A tryptophan in a helical stretch is the landmark of this site on a DUF2750 domain-containing protein from Alteromonadales. Around it lie other helix residues, both nonpolar and polar, parts of strands, and a loop carrying serine, glycine and cysteine. The binder is a 118-residue nanobody.

Target sequence: MSELTEKQIAAIDSMSDQVRFDHLLKNIKQQQSVWTLANDSGCLLIDTGEEQCLLLFSHEQLAAYWGAQEHQEFQPLEIQLSVFTEKWLPGMANDGFYLACQPNLQGEAFVESPTEFAASFI

Starting nanobody: EVQLVESGGGLVQPGGSLTLSCAASGVTFDNYVMAWYRQAPGKKRELVAGVDGDGSTDYMDSVKGRFTISRDNAKNSVYLQMNSLRAEDTAVYYCAASFELGKGFFYWGQGTLVTVSS

Structure prediction before any mutation:
Amino acid sequence: MSELTEKQIAAIDSMSDQVRFDHLLKNIKQQQSVWTLANDSGCLLIDTGEEQCLLLFSHEQLAAYWGAQEHQEFQPLEIQLSVFTEKWLPGMANDGFYLACQPNLQGEAFVESPTEFAASFI
Amino acid sequence: EVQLVESGGGLVQPGGSLTLSCAASGVTFDNYVMAWYRQAPGKKRELVAGVDGDGSTDYMDSVKGRFTISRDNAKNSVYLQMNSLRAEDTAVYYCAASFELGKGFFYWGQGTLVTVSS
């Protein structure tokens, strides 16, 4: 049970895209889960012009704070890491989805393909 | 891009049967868990049945033994055979596609209405 304080959230938000990506990987490997945003109609996907991205967060509170900005109809959804890597990533790769990793509150994120992201877990 | 179109809904008497169909257009159908949800007026949408790419099925308790989900990957289609229908089965039925049963759907159909009435 890991809750983030407002100071911790602000610290993560101030990191570079690469550092937030590294933070994401470290935490999801330890927790064995990852967070996204979804509602009754499905997952939130963000269109970057050429890619549709699923958002990834290390913590429920980060997902909730991010979604509250402009996507209040979405709620945090926890995905077990084994299911994510075995089912979500292969299917997403096949359909051309991408990942926006630990976005800051301004919407900046390291964008990664599902195939490259999966490689992080050997 | 996947599009899901449901069909087969209608008015049926209690104890009757209906078959719902959902046709997917696009690629990668085999990678998706396919599911039927239903939503009665004033109620939350609930999972009815699901089938994964390997053919494993799961059902809500109230429909076990009455409903059968199946998929035909060659036709990019999923079906819900509904037998022994009851008034409480009245709902709009939705086809959905995700990578995990009951979670994070990427695609939904528009729904097909099933009314069970004497």

All structures here are computed, and each effect on binding is judged from the modelled interface rather than measured. Numbering is sequential along each chain and follows no antibody scheme.

In the starting model, the binder's CDR1 loop meets target Asp95 through Thr28 and Tyr32. Its CDR3 loop spans the site, from target Trp88 and its helical neighbours to Leu77 in a strand and Cys43 in the loop, while framework Trp108 rests against target Ser41. This design is the first lead, and each candidate is made from the current lead and compared with it.

What does E100L do? The binder's Glu100, in CDR3, lies against target Val83 and Trp88 and forms a hydrogen bond to the tryptophan.

Prediction: The candidate is predicted to bind far more weakly, and the model cannot place it reliably. Leucine offers nonpolar surface but no side-chain hydrogen-bond acceptor, which may be what Trp88 needs.

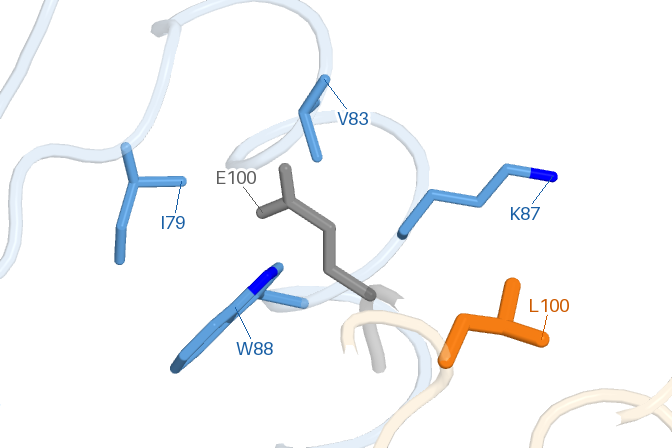
E100L, with the old side chain in gray, the new one in orange, and target Ile79, Val83, Lys87 and Trp88 in blue. Each close-up shows one of several predicted models, with close polar atoms joined by dashes; the description keeps to bonds found in a majority of the models.

The binder's Lys103, also in CDR3, touches target Leu77 and hydrogen-bonds to the backbone of Glu78. How does K103Q fare?

Prediction: Weaker binding is predicted, with no dependable pose. Glutamine can still donate a hydrogen bond, so the missing feature may be lysine's reach or its positive charge.

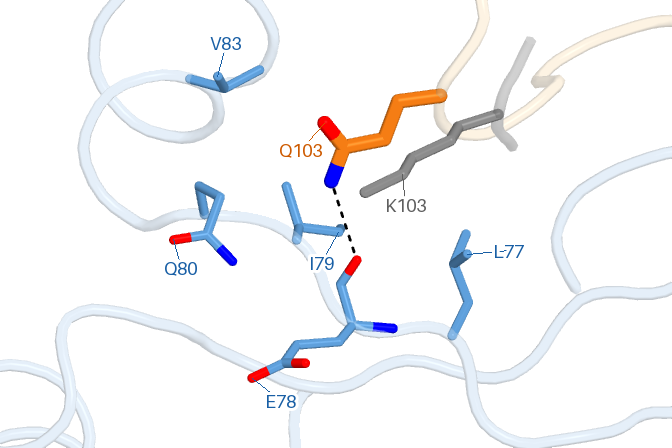
K103Q beside target Leu77, Glu78, Ile79 and Val83.

What follows from G104W, where the binder's CDR3 glycine only grazes target Cys43, Leu77 and Trp88?

Prediction: This nanobody is predicted to bind much more weakly, and its position on the target is uncertain. A bulky indole probably needs more room than exists between the target's loop and strand.

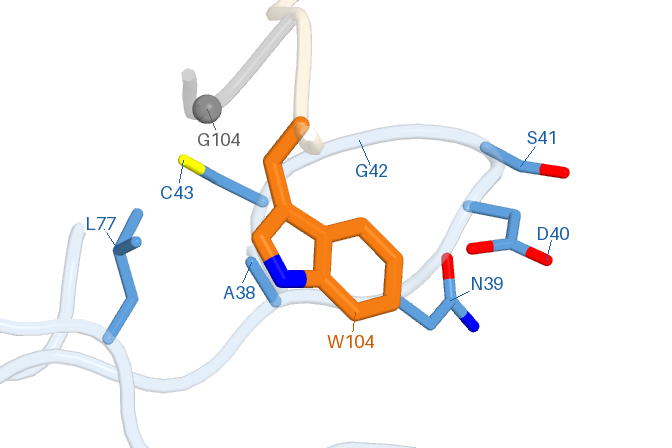
G104W laid onto the lead's pose, with target Ala38 through Cys43 and Leu77.

The backbone of the binder's Phe105, in CDR3, hydrogen-bonds to that of target Cys43. What is the effect of F105P?

Prediction: The candidate is predicted to bind more tightly and becomes the current lead. Pro105 has no backbone NH and only brushes target Ser41, Gly42 and Cys43, but binder Tyr107 gains a hydrogen bond to target Asp95. Proline may hold CDR3 in a shape worth more than the lost backbone bond.

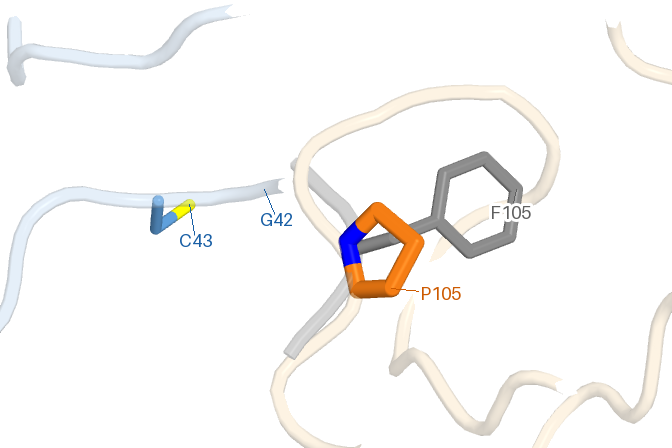
F105P next to target Gly42 and Cys43.

How does E100W compare, replacing the binder glutamate that contacts target Val83 and hydrogen-bonds to Trp88?

Prediction: Binding is expected to be far weaker, and no convincing complex emerges. Tryptophan is much larger and lacks the carboxylate, so crowding and the loss of an acceptor could both contribute.

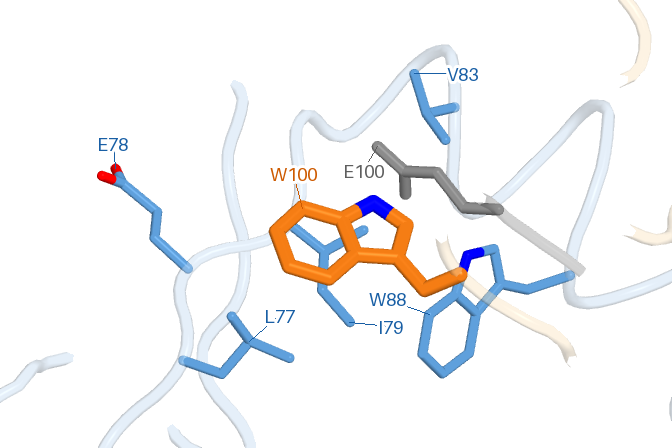
E100W among target Leu77, Glu78, Ile79, Val83 and Trp88.

In the current lead, binder Gly104 lightly touches target Gly42 and Cys43. What happens with G104A?

Prediction: Predicted binding is about the same, and the lead keeps glycine. Ala104 settles against target Gly42 and Cys43, and binder Asn31 against target Gly91. However, binder Glu100 loses its packing with Trp88, and Tyr107 its hydrogen bond to Asp95. A methyl group seems to fit, with gains and losses roughly cancelling.

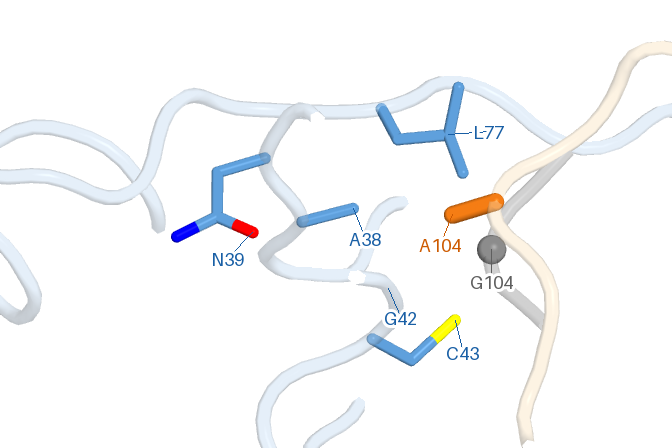
G104A with target Ala38, Asn39, Gly42, Cys43 and Leu77.

E100I puts a branched hydrocarbon where the binder's glutamate meets target Val83 and Trp88. What is the result?

Prediction: The design is predicted to bind far more weakly and has no well-defined placement. As with leucine, nonpolar surface apparently cannot replace the charged group that hydrogen-bonds to Trp88.

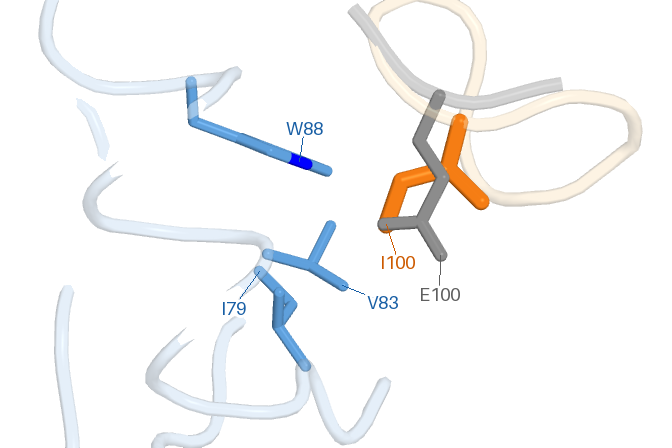
E100I facing target Ile79, Val83 and Trp88.

In CDR1, the binder's Tyr32 both leans on target Asp95 and hydrogen-bonds to it. What does Y32N change?

Prediction: It is predicted to weaken binding, and the pose is unresolved. Asparagine is polar, but it is probably too short to reproduce the reach of tyrosine's hydroxyl and the contact made by its ring.

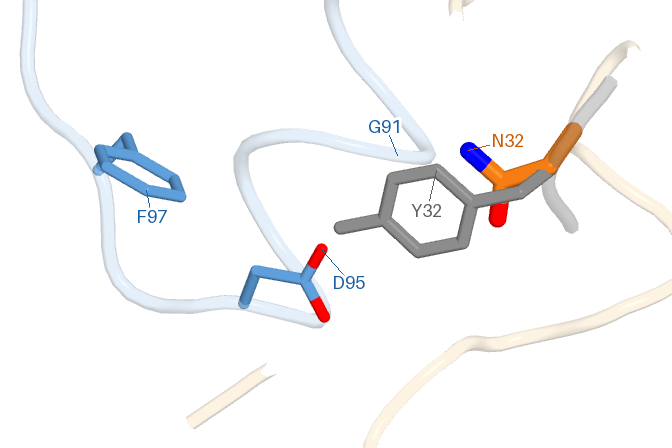
Y32N near target Gly91, Asp95 and Phe97.

The binder's Phe99, in CDR3, lies across target Trp88, Gly91 and Met92. How does F99V perform?

Prediction: Much weaker binding is predicted, without a trustworthy pose. Glycine leaves an open spot on a helix surface that a flat ring can cover, and valine is likely too short to do so.

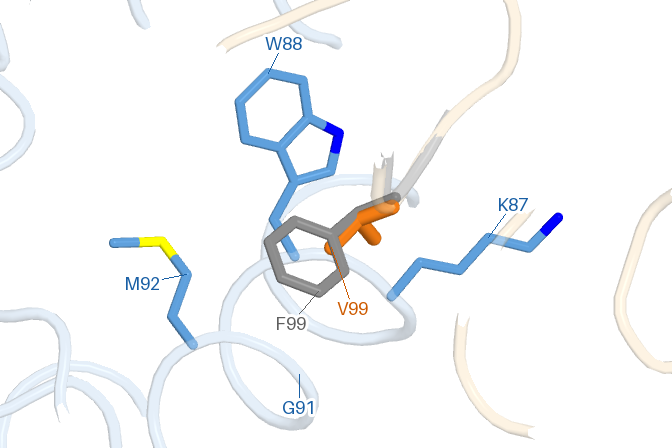
F99V laid onto the lead's pose, with target Lys87, Trp88, Gly91 and Met92.

What about F99I, which swaps that same ring over target Trp88, Gly91 and Met92 for a side chain one carbon larger than valine?

Prediction: This candidate is also predicted to bind far more weakly, and it cannot be positioned with confidence. Being hydrophobic appears insufficient here without the ring's shape.

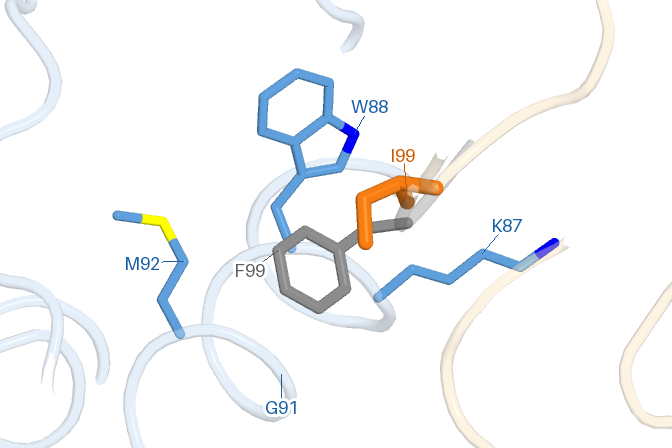
F99I alongside target Lys87, Trp88, Gly91 and Met92.

E100R reverses the charge of the binder residue that touches target Val83 and hydrogen-bonds to Trp88. How does binding respond?

Prediction: It is predicted to be far weaker, with no settled arrangement of the two proteins. Arginine's side chain donates hydrogen bonds, as does the indole NH of Trp88, which suggests that the position needs an acceptor and not just polarity.

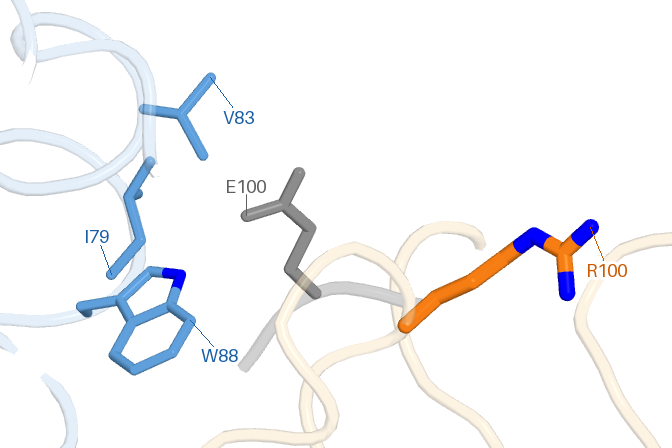
E100R with target Ile79, Val83 and Trp88.

The binder's Asn31, in CDR1, makes only glancing contact with target Gly91 and Asn94. What does N31Y do?

Prediction: The nanobody is predicted to bind far more tightly, making F105P+N31Y the current lead. Tyr31 lies against target Pro90, Gly91 and Asn94. Its broad ring probably covers helix surface that asparagine scarcely reaches, and aromatic rings often pair well with proline.

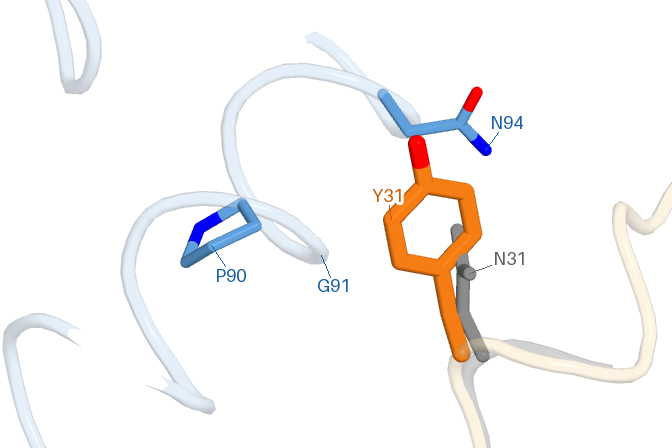
N31Y beside target Pro90, Gly91 and Asn94.

What comes of K103I, given that the binder's lysine rests on target Leu77 and hydrogen-bonds to the Glu78 backbone?

Prediction: The candidate is predicted to bind much more weakly. Ile103 merely skims Glu78. Binder Glu100 loses its packing and hydrogen bond with target Trp88, and binder Tyr107 loses its packing with target Phe97. New hydrogen bonds from binder Thr28 to target Asp95, and contact between binder Phe99 and target Lys87, do not compensate. A shorter, uncharged side chain may let the whole loop shift.

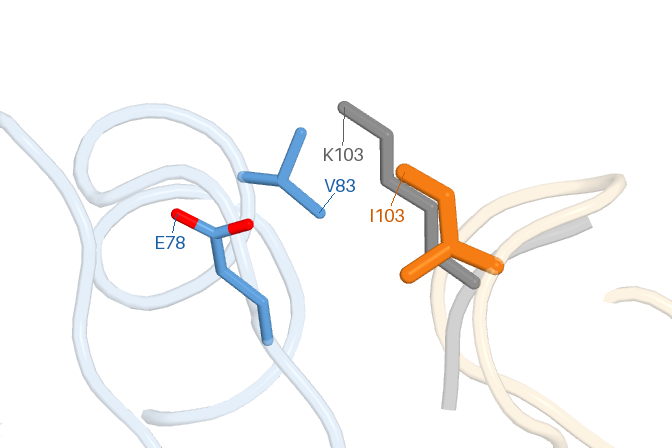
K103I with target Glu78 and Val83, the old binder laid onto the new pose.

The binder's Phe106, in CDR3, contacts target Cys43, Leu45, Trp88 and Phe97 in the starting model, but sits against Gly42 in the current lead. How does F106T fare?

Prediction: Far weaker binding is expected. Thr106 hardly reaches target Ser41 and Gly42, and binder Lys103 loses its bond to the Glu78 backbone, although binder Thr28 gains a hydrogen bond to target Asn94 and Pro105 meets target Phe97. The phenyl ring may supply bulk that seats CDR3.

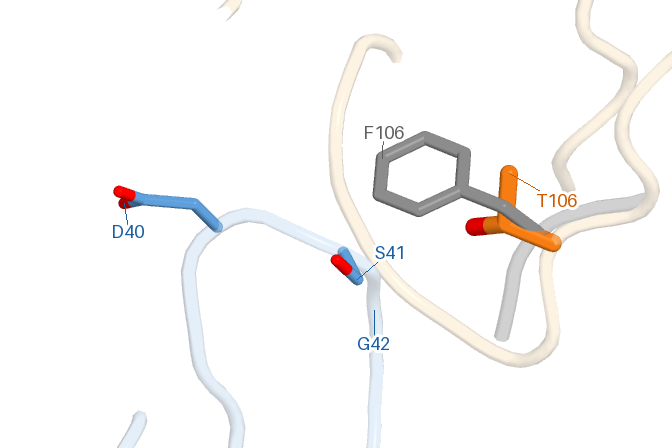
F106T near target Asp40, Ser41 and Gly42.

F106N replaces the same binder ring, next to target Gly42, with a small amide. What is the effect?

Prediction: The design is predicted to bind much more weakly, and the model offers no reliable complex. Although the nearby target loop is polar, an amide seems a poor exchange for a large nonpolar surface.

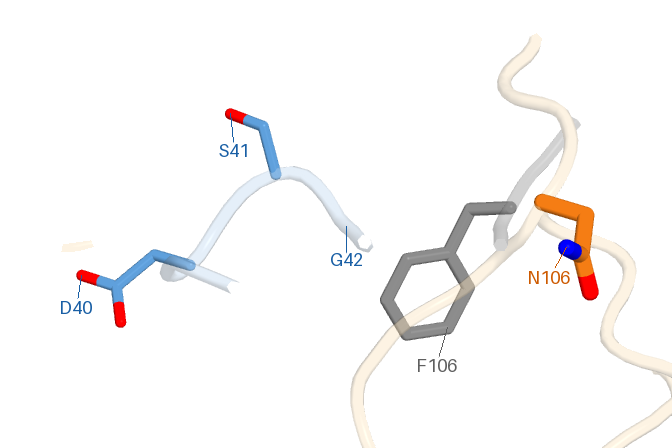
F106N laid onto the lead's pose, with target Asp40, Ser41 and Gly42.

And F106Y, which adds a hydroxyl to the binder ring that contacts target Gly42?

Prediction: Here too the predicted binding is far weaker and the pose uncertain. The Gly42 contact does not explain so large an effect. Perhaps the ring needs access to the nonpolar patch it occupies in the starting model, where a hydroxyl would be costly to bury.

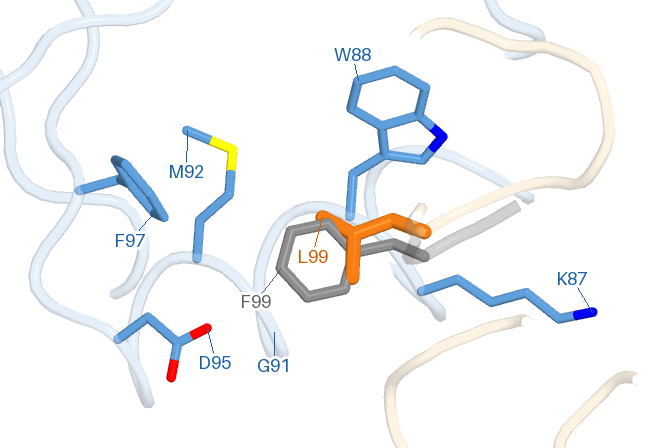
F106Y beside target Asp40, Ser41 and Gly42.

How does F99L compare, putting leucine where the binder's phenylalanine covers target Trp88, Gly91 and Met92?

Prediction: This candidate is predicted to bind far more weakly. Leu99 still lies against Trp88 and Gly91 but loses Met92. Taken with valine and isoleucine, this suggests that the patch needs the length and flat face of a ring.

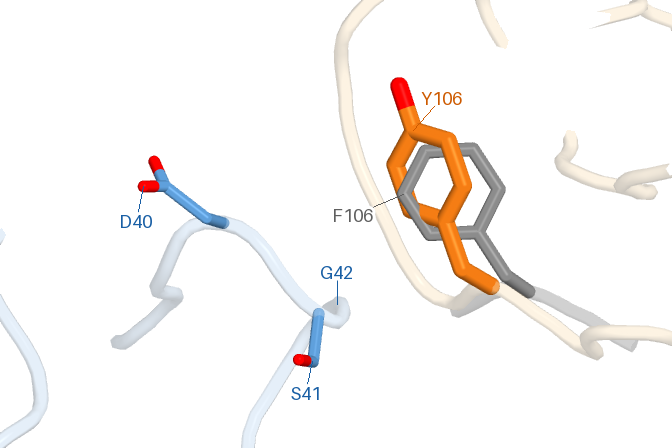
F99L among target Trp88, Gly91, Met92, Asp95 and Phe97.

The binder's Gly104 now makes faint contact with target Gly42, Cys43 and Trp88. What does G104P do?

Prediction: Tighter binding is predicted, and the substitution joins the current lead. Pro104 fits against target Gly42 and Leu77, although binder Lys103 gives up its hydrogen bond to the Glu78 backbone. Proline may fill the gap better than alanine without tryptophan's bulk, while stiffening the loop alongside Pro105.

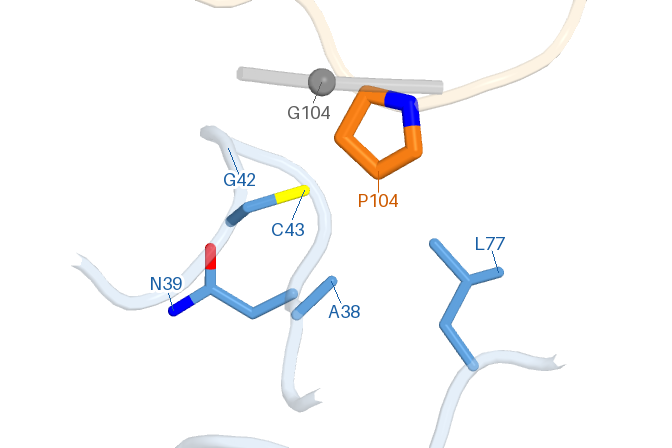
G104P with target Ala38, Asn39, Gly42, Cys43 and Leu77.

The best design of the series is N31Y+G104P+F105P. It is predicted to bind far more tightly than the starting nanobody, and its interface is modelled with confidence.

Final sequence: EVQLVESGGGLVQPGGSLTLSCAASGVTFDYYVMAWYRQAPGKKRELVAGVDGDGSTDYMDSVKGRFTISRDNAKNSVYLQMNSLRAEDTAVYYCAASFELGKPPFYWGQGTLVTVSS

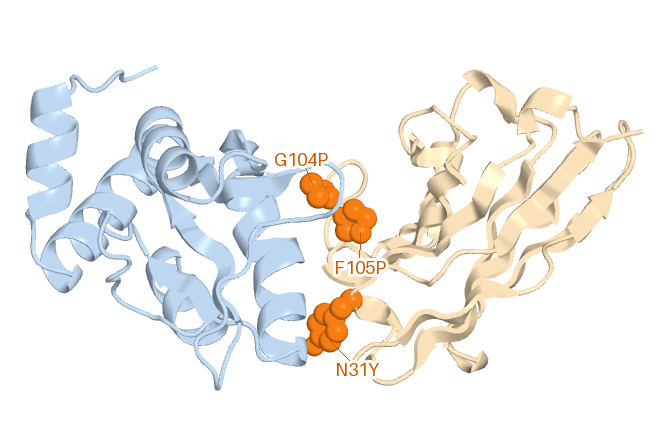
The whole final complex, with the target in pale blue, the binder in pale orange and the side chains of N31Y+G104P+F105P as orange spheres.

The predictions favor a binder that covers the helical surface around target Trp88 with aromatic rings and well-placed polar groups. Binder Phe99 spans target Trp88, Gly91 and Met92, while Glu100 touches Val83 and hydrogen-bonds to Trp88. In CDR1, tyrosine is preferred both at position 31, against target Pro90, Gly91 and Asn94, and at position 32, where it reaches Asp95.

Further along CDR3, the models favor a long, positively charged lysine at 103. It ends up against target Leu77 and Trp88, and its hydrogen bond to Glu78 appears dispensable. Compact, rigid prolines suit positions 104 and 105, and phenylalanine suits 106, where it meets target Trp88 and Phe97 in the final model. Binder Tyr107 also contacts target Asp95 and Phe97, and framework Arg45 and Trp108 hydrogen-bond to target Ser41, though no substitution tests these binder positions.

The predictions argue against aliphatic side chains at binder position 99, hydrophobic or positive ones at 100, asparagine at 32, shorter neutral residues at 103 and the bulk of tryptophan at 104. At 106 they disfavor small polar residues, and even a hydroxyl added to the ring.